The target is a bacterial DUF2958 domain-containing protein.

Target sequence: MKLLTKTLLNRFGAVGRQEESADPLVIAKFFNPTGAGTWYATEFDPDSKEFFGFVSIFGDHNDEWGYFSLAELESYQGKFGLGIERDLYFDEQRISEVVPGAKL

Starting minibinder: MSLRERYARMSEEEVEYFIKGGEPSEEEAEVLLEFLRENPDHFEQNRRFRMLARRRLAEVRRQ

The predicted pose of the binder on its target:
Amino acid sequence: MKLLTKTLLNRFGAVGRQEESADPLVIAKFFNPTGAGTWYATEFDPDSKEFFGFVSIFGDHNDEWGYFSLAELESYQGKFGLGIERDLYFDEQRISEVVPGAKL
Amino acid sequence: MSLRERYARMSEEEVEYFIKGGEPSEEEAEVLLEFLRENPDHFEQNRRFRMLARRRLAEVRRQ
């Protein structure tokens, strides 16, 4: 499935960097349907093609904020030939509402 | 002087400048984030500084 639509690209651009926010807005949620991993994207840089966001692989102390590339998500091949998917029912909301235990 | 002692003595303006415009080492960024979490009421902008420090740490580790 397409992870970064034109609508999402425009929305990331409109929101911009969120470095001044204590509780950033999560614009998109990606997940591995056949394994571990959820990526909560708050920013996207169209030049580097990298997201910034909260990455939760196992829901433990290793979950952390970081950069992850669109290419890495698009290239992933999981079980049954399934890749990383975008949560189509995800509405934009603050990180504290989506992941209350996010390291803030 | 330890990093924690240094951060405890810094003003909010100095911390913000260090996070945004400085070139902290990985250790400097890690300890700053730890200090901010251990002392949640030390700075008025403590939550904002934690988010800035997390971004800076991610940037340092990416390189």

Every structure and binding outcome here comes from computation rather than experiment.

Problem 1. In the binder's fourth helix, R48 forms a salt bridge with target E20, and E59 hydrogen-bonds to target Y67. What does R48A/E59M do?

Solution. Predicted binding is reduced, and the binder cannot be placed reliably. Losing either polar contact could be responsible.

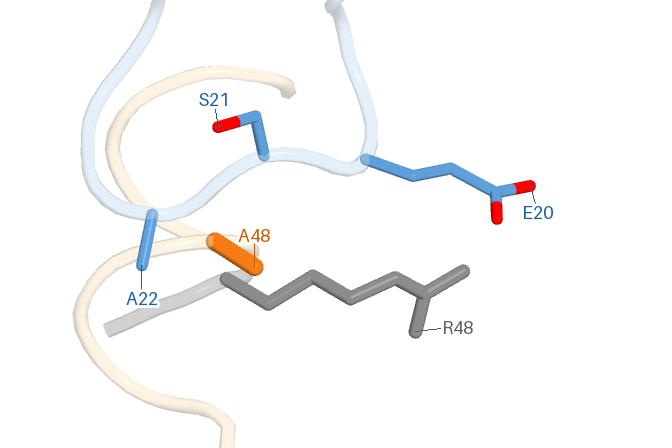
R48A near target E20, S21 and A22, with the old side chain gray, the new one orange and target residues blue. Dashes in these pictures mark polar contacts in a single prediction; the text follows the consensus of the predictions, so the two can differ.

Problem 2. Binder A58 and E59 both rest against target Y67. How does the aromatic pair A58W/E59F fare?

Solution. It is computed to be unfavorable. No dependable bound arrangement emerges, perhaps because the large rings crowd Y67.

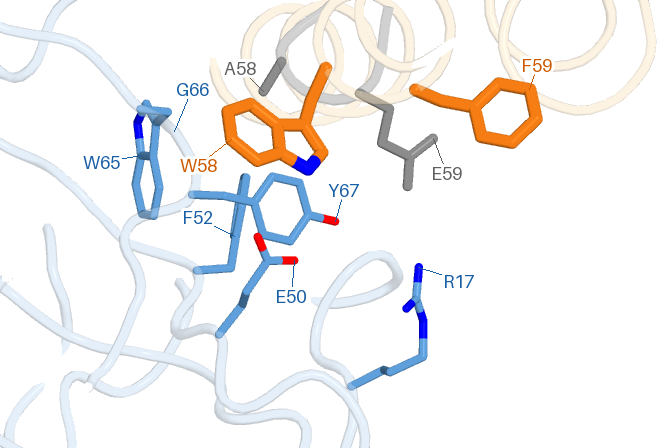
A58W/E59F near target F52, W65, G66 and Y67.

Problem 3. Binder R55 pairs with target E43 and touches target E19 and F52, close to the target's like-charged R17. Binder E59 contacts target Y67. What follows from R55E/E59D?

Solution. The pair is predicted to be deleterious, with an uncertain placement. An acid at 55 probably repels E43 and E19, and the shorter D59 may not reach Y67.

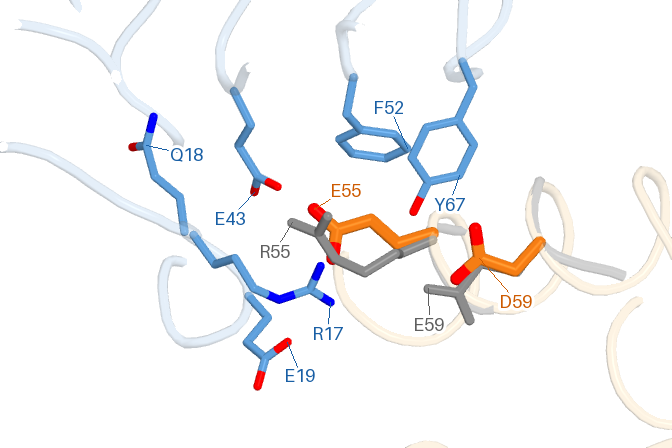
R55E/E59D laid onto the earlier pose, near target R17, E19, E43 and Y67.

Problem 4. R48I/E59Q removes the charges from the binder residues facing target E20 and Y67. What happens?

Solution. Predicted binding is reduced, and the new contacts cannot be assigned. The missing E20 salt bridge may matter, but every trial so far also replaces E59, so the effects cannot be separated.

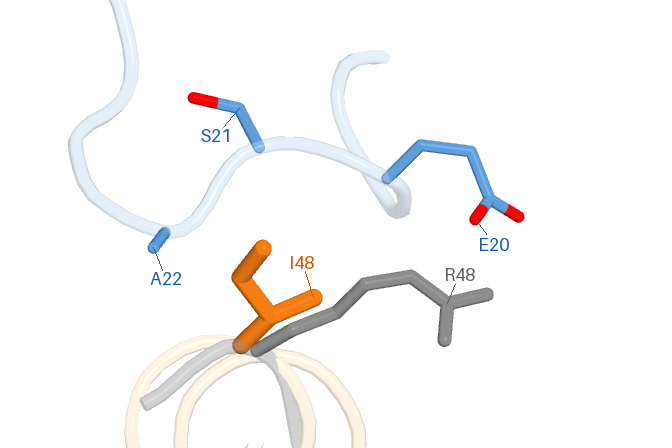
R48I laid onto the earlier pose, near target E20, S21 and A22.

Problem 5. Binder Y7, in the first helix, has no lasting target contact, while L52, in the fourth, leans on target E19. What does Y7F/L52V do?

Solution. It is predicted to be neutral. F7 still lacks a steady partner and V52 only grazes E19, suggesting that the leucine's contact contributes little.

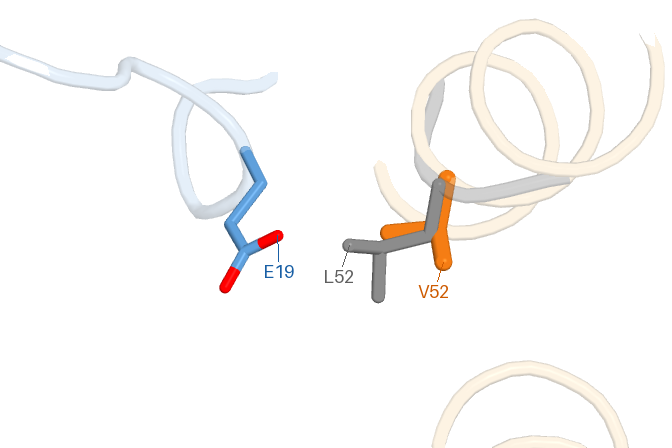
L52V beside target E19.

Problem 6. R37, in the binder's third helix, just brushes target K103. How does R37Y fare?

Solution. Predicted binding is essentially unchanged. Y37 lies against K103, but binder R54 loses its hydrogen bond to that residue's backbone, and binder R55 trades packing for a salt bridge with target E19. Gains and losses may cancel.

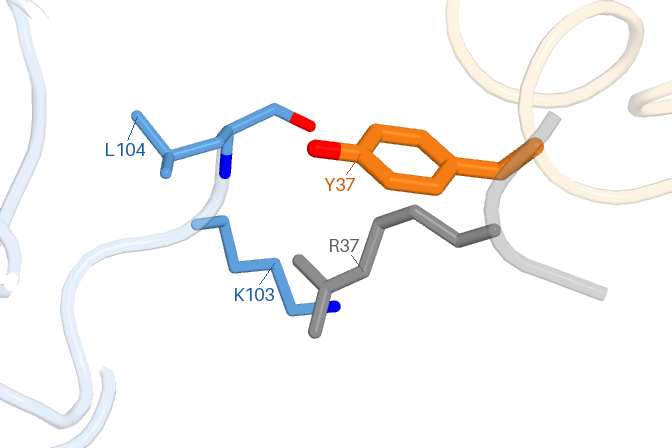
R37Y beside target K103 and L104.

Problem 7. L52M puts a flexible methionine where the binder's leucine meets target E19. What is the effect?

Solution. The edit is predicted to be neutral, although the bound geometry is too uncertain to explain why. The starting sequence remains the best design so far.

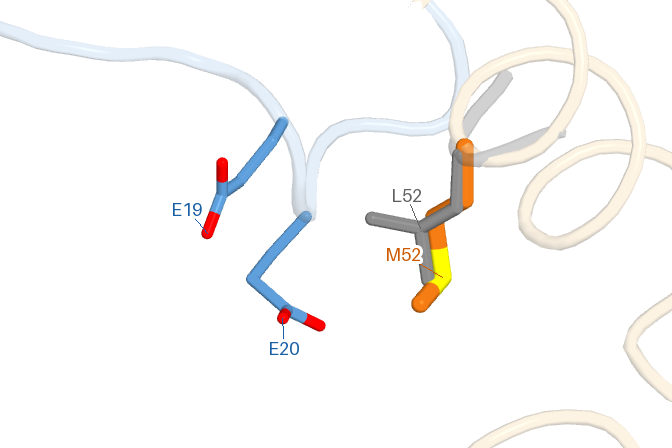
L52M near target E19 and E20.

Problem 8. R54, in the binder's fourth helix, forms a salt bridge with target E64, touches target W65, K103 and L104, and hydrogen-bonds to the K103 backbone. What does R54H do?

Solution. Predicted binding is greatly improved, and the edit is carried forward. H54 keeps the W65 contact, while binder R61 takes over pairing with E64. A compact ring may suit the tryptophan better, leaving the acid to a better-placed arginine.

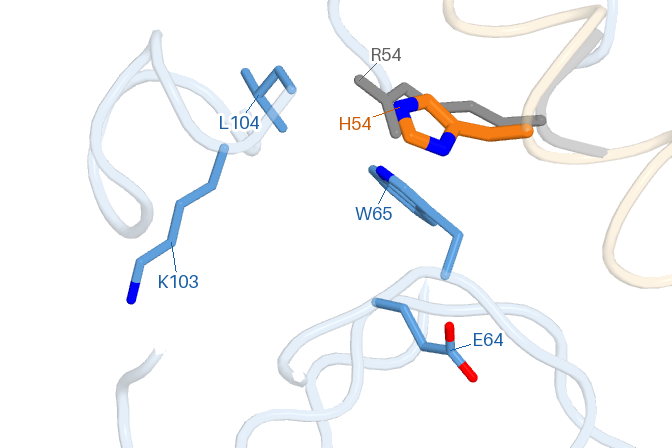
R54H among target E64, W65, K103 and L104.

Problem 9. E16, in the binder's second helix, sits near the like-charged target E20. R50, in its fourth, hydrogen-bonds to the backbone of target L104. What follows from E16F/R50L?

Solution. The pair is computed to be unfavorable against the best design so far. F16 hardly reaches E20 and L50 rests on L104, while binder K20 and R47 gain contacts with target E19 and A22, respectively. Losing the backbone hydrogen bond may outweigh these gains, though neither edit is tested alone.

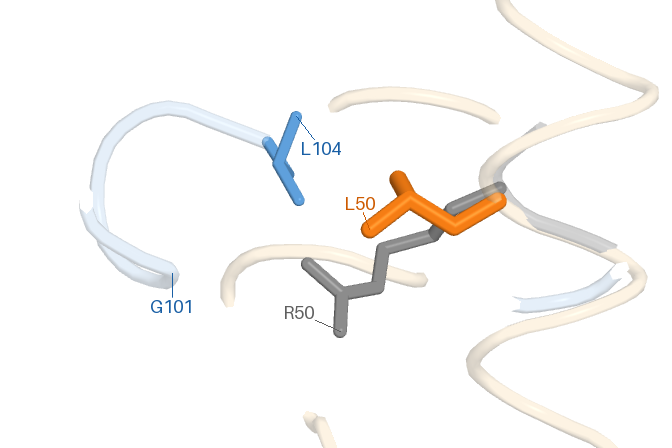
R50L near target G101 and L104.

Problem 10. Binder E16 still faces target E20, and G22, in a binder loop, makes no steady target contact. How does E16Y/G22A fare?

Solution. It is predicted to be beneficial, and both edits are kept. Y16 lies against E20 and hydrogen-bonds to it, while the new alanine finds no regular partner. Target E19 gains a salt bridge with binder K20 and loses packing from binder L52. Replacing repulsion with a hydrogen bond plausibly helps, but G22A may contribute too.

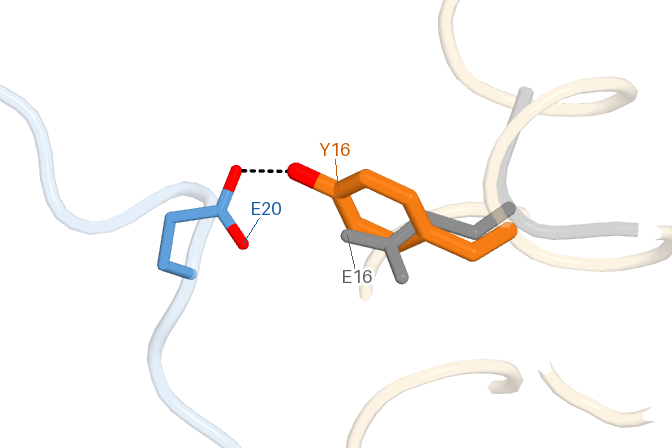
E16Y beside target E20.

Problem 11. Binder H54 now touches target W65 and L104. What does H54R do in this setting?

Solution. Predicted binding is sharply reduced, so histidine stays. R54 recovers its earlier contacts, and binder R61 loses its salt bridge with target E64. Both directions of this swap suggest that the arginines compete for E64, and that a residue with more contacts can still suit the whole interface less well.

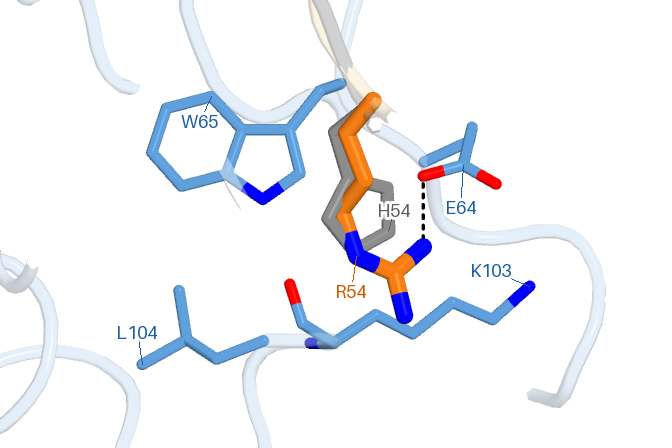
H54R among target E64, W65, K103 and L104.

Problem 12. Binder Y16 hydrogen-bonds to target E20, and binder L52 now only skims target E19. What happens with Y16A/L52I?

Solution. This trial is computed to be unfavorable. A16 loses touch with E20, I52 still skims E19, and binder K20 stops pairing with E19. Since earlier edits at 52 make little difference, removing the tyrosine is the likelier cause.

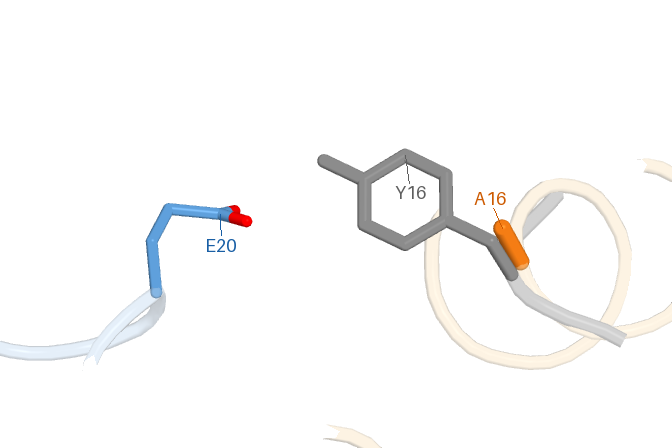
Y16A beside target E20.

Problem 13. On the binder's fourth helix, M51 nestles against target A22, P24 and W65, while R62 pairs with target E50 and touches target Y67. What does M51V/R62M do?

Solution. It is predicted to be strongly deleterious, and no trustworthy placement is found. Valine may be too short for the hydrophobic patch, and methionine cannot offer E50 a charge or a hydrogen bond donor. Either loss could dominate.

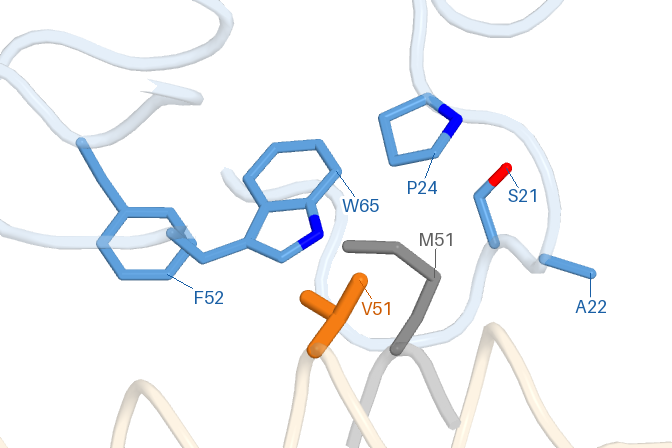
M51V near target A22, P24, F52 and W65.

Problem 14. What if the binder's R62, with its salt bridge to target E50 and contact with target Y67, changes alone through R62Y?

Solution. Predicted binding is about the same, and the edit is not kept. Y62 touches both residues and hydrogen-bonds to E50, while binder R47 gains a hydrogen bond to the target A22 backbone. A neutral donor can apparently stand in for the charge.

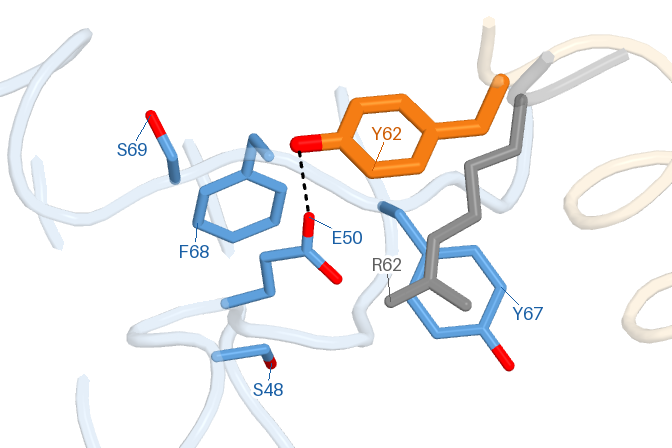
R62Y near target S48, E50 and Y67.

Problem 15. F49 and A53 lie in the binder's fourth helix without steady target contacts. How does F49L/A53V fare?

Solution. The pair is computed to be favorable and is carried forward. Neither new residue engages the target, so direct contacts do not explain the result. Binder R47 gains a hydrogen bond to the target A22 backbone, and binder R48 settles against the same alanine, perhaps because the helix sits differently.

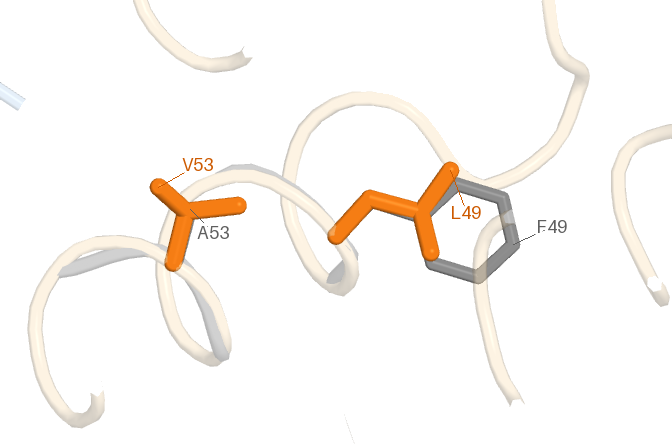
F49L/A53V, with no target residue close enough to draw.

Problem 16. Binder M51 covers target A22, P24 and W65, and binder E59 rests on target Y67. What follows from M51R/E59A?

Solution. Predicted binding is greatly reduced. The binder shifts: R51 touches target P24, F52 and W65 and hydrogen-bonds to the target S21 backbone, while A59 loses Y67. Binder R47 and R48 give up contacts around target A22 and D23, though new salt bridges form with target E64. A charge on the hydrophobic patch probably drives the shift, but E59A may share the cost.

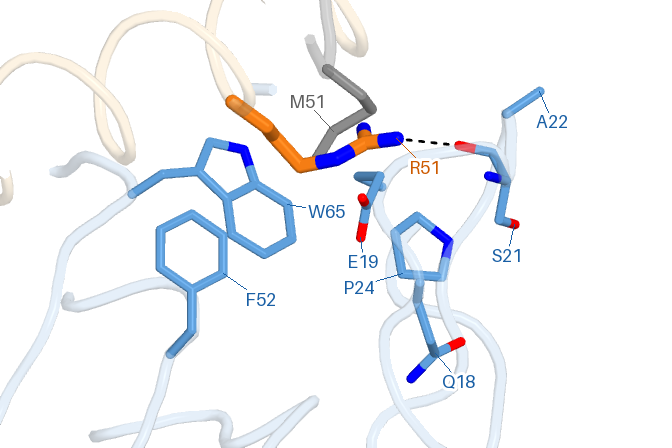
M51R near target S21, P24, F52 and W65.

The best design overall comes from trial 15 and carries E16Y/G22A/F49L/A53V/R54H. Its interface is modelled with confidence, and its predicted binding is greatly improved over the start.

Final sequence: MSLRERYARMSEEEVYYFIKGAEPSEEEAEVLLEFLRENPDHFEQNRRLRMLVHRRLAEVRRQ

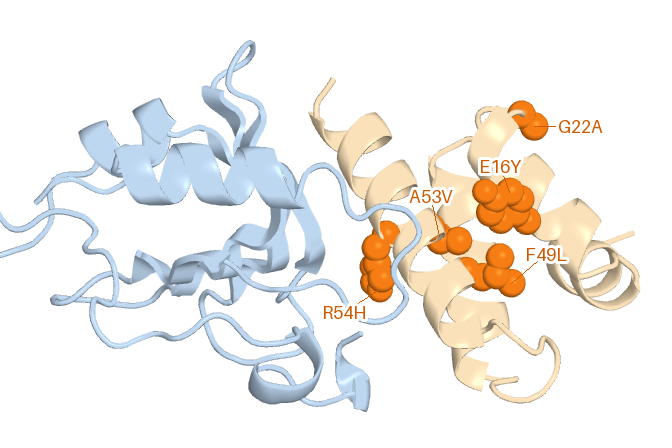
The final complex, with the target pale blue, the binder pale orange and side chains that differ from the start as orange spheres.

The predictions favor a binder whose fourth helix covers the target's hydrophobic patch and meets the surrounding acids with positive charges. At the center, they favor flexible, nonpolar M51 against target A22, P24 and W65, compact H54 against target W65 and L104, and small A58 against target F52, G66 and Y67. Around these, binder R47, R48, R55, R61 and R62 pair with target D23, E20, E43, E64 and E50, respectively, and tyrosine serves about as well at 62. Binder R50 hydrogen-bonds to the target L104 backbone, and binder E59 lies on target Y67. From the second helix, the donor Y16 and the positive K20 meet the acidic target loop holding E19 and E20. Binder L49 and V53 are favored together despite lacking steady target contacts.

The clearest thing to avoid is arginine at 54. On the less certain evidence of paired edits, the predictions also disfavor a short or charged residue at 51, bulky rings at 58 and 59, an acid at 55, and removing the polar side chains at 16, 48, 50 or 59.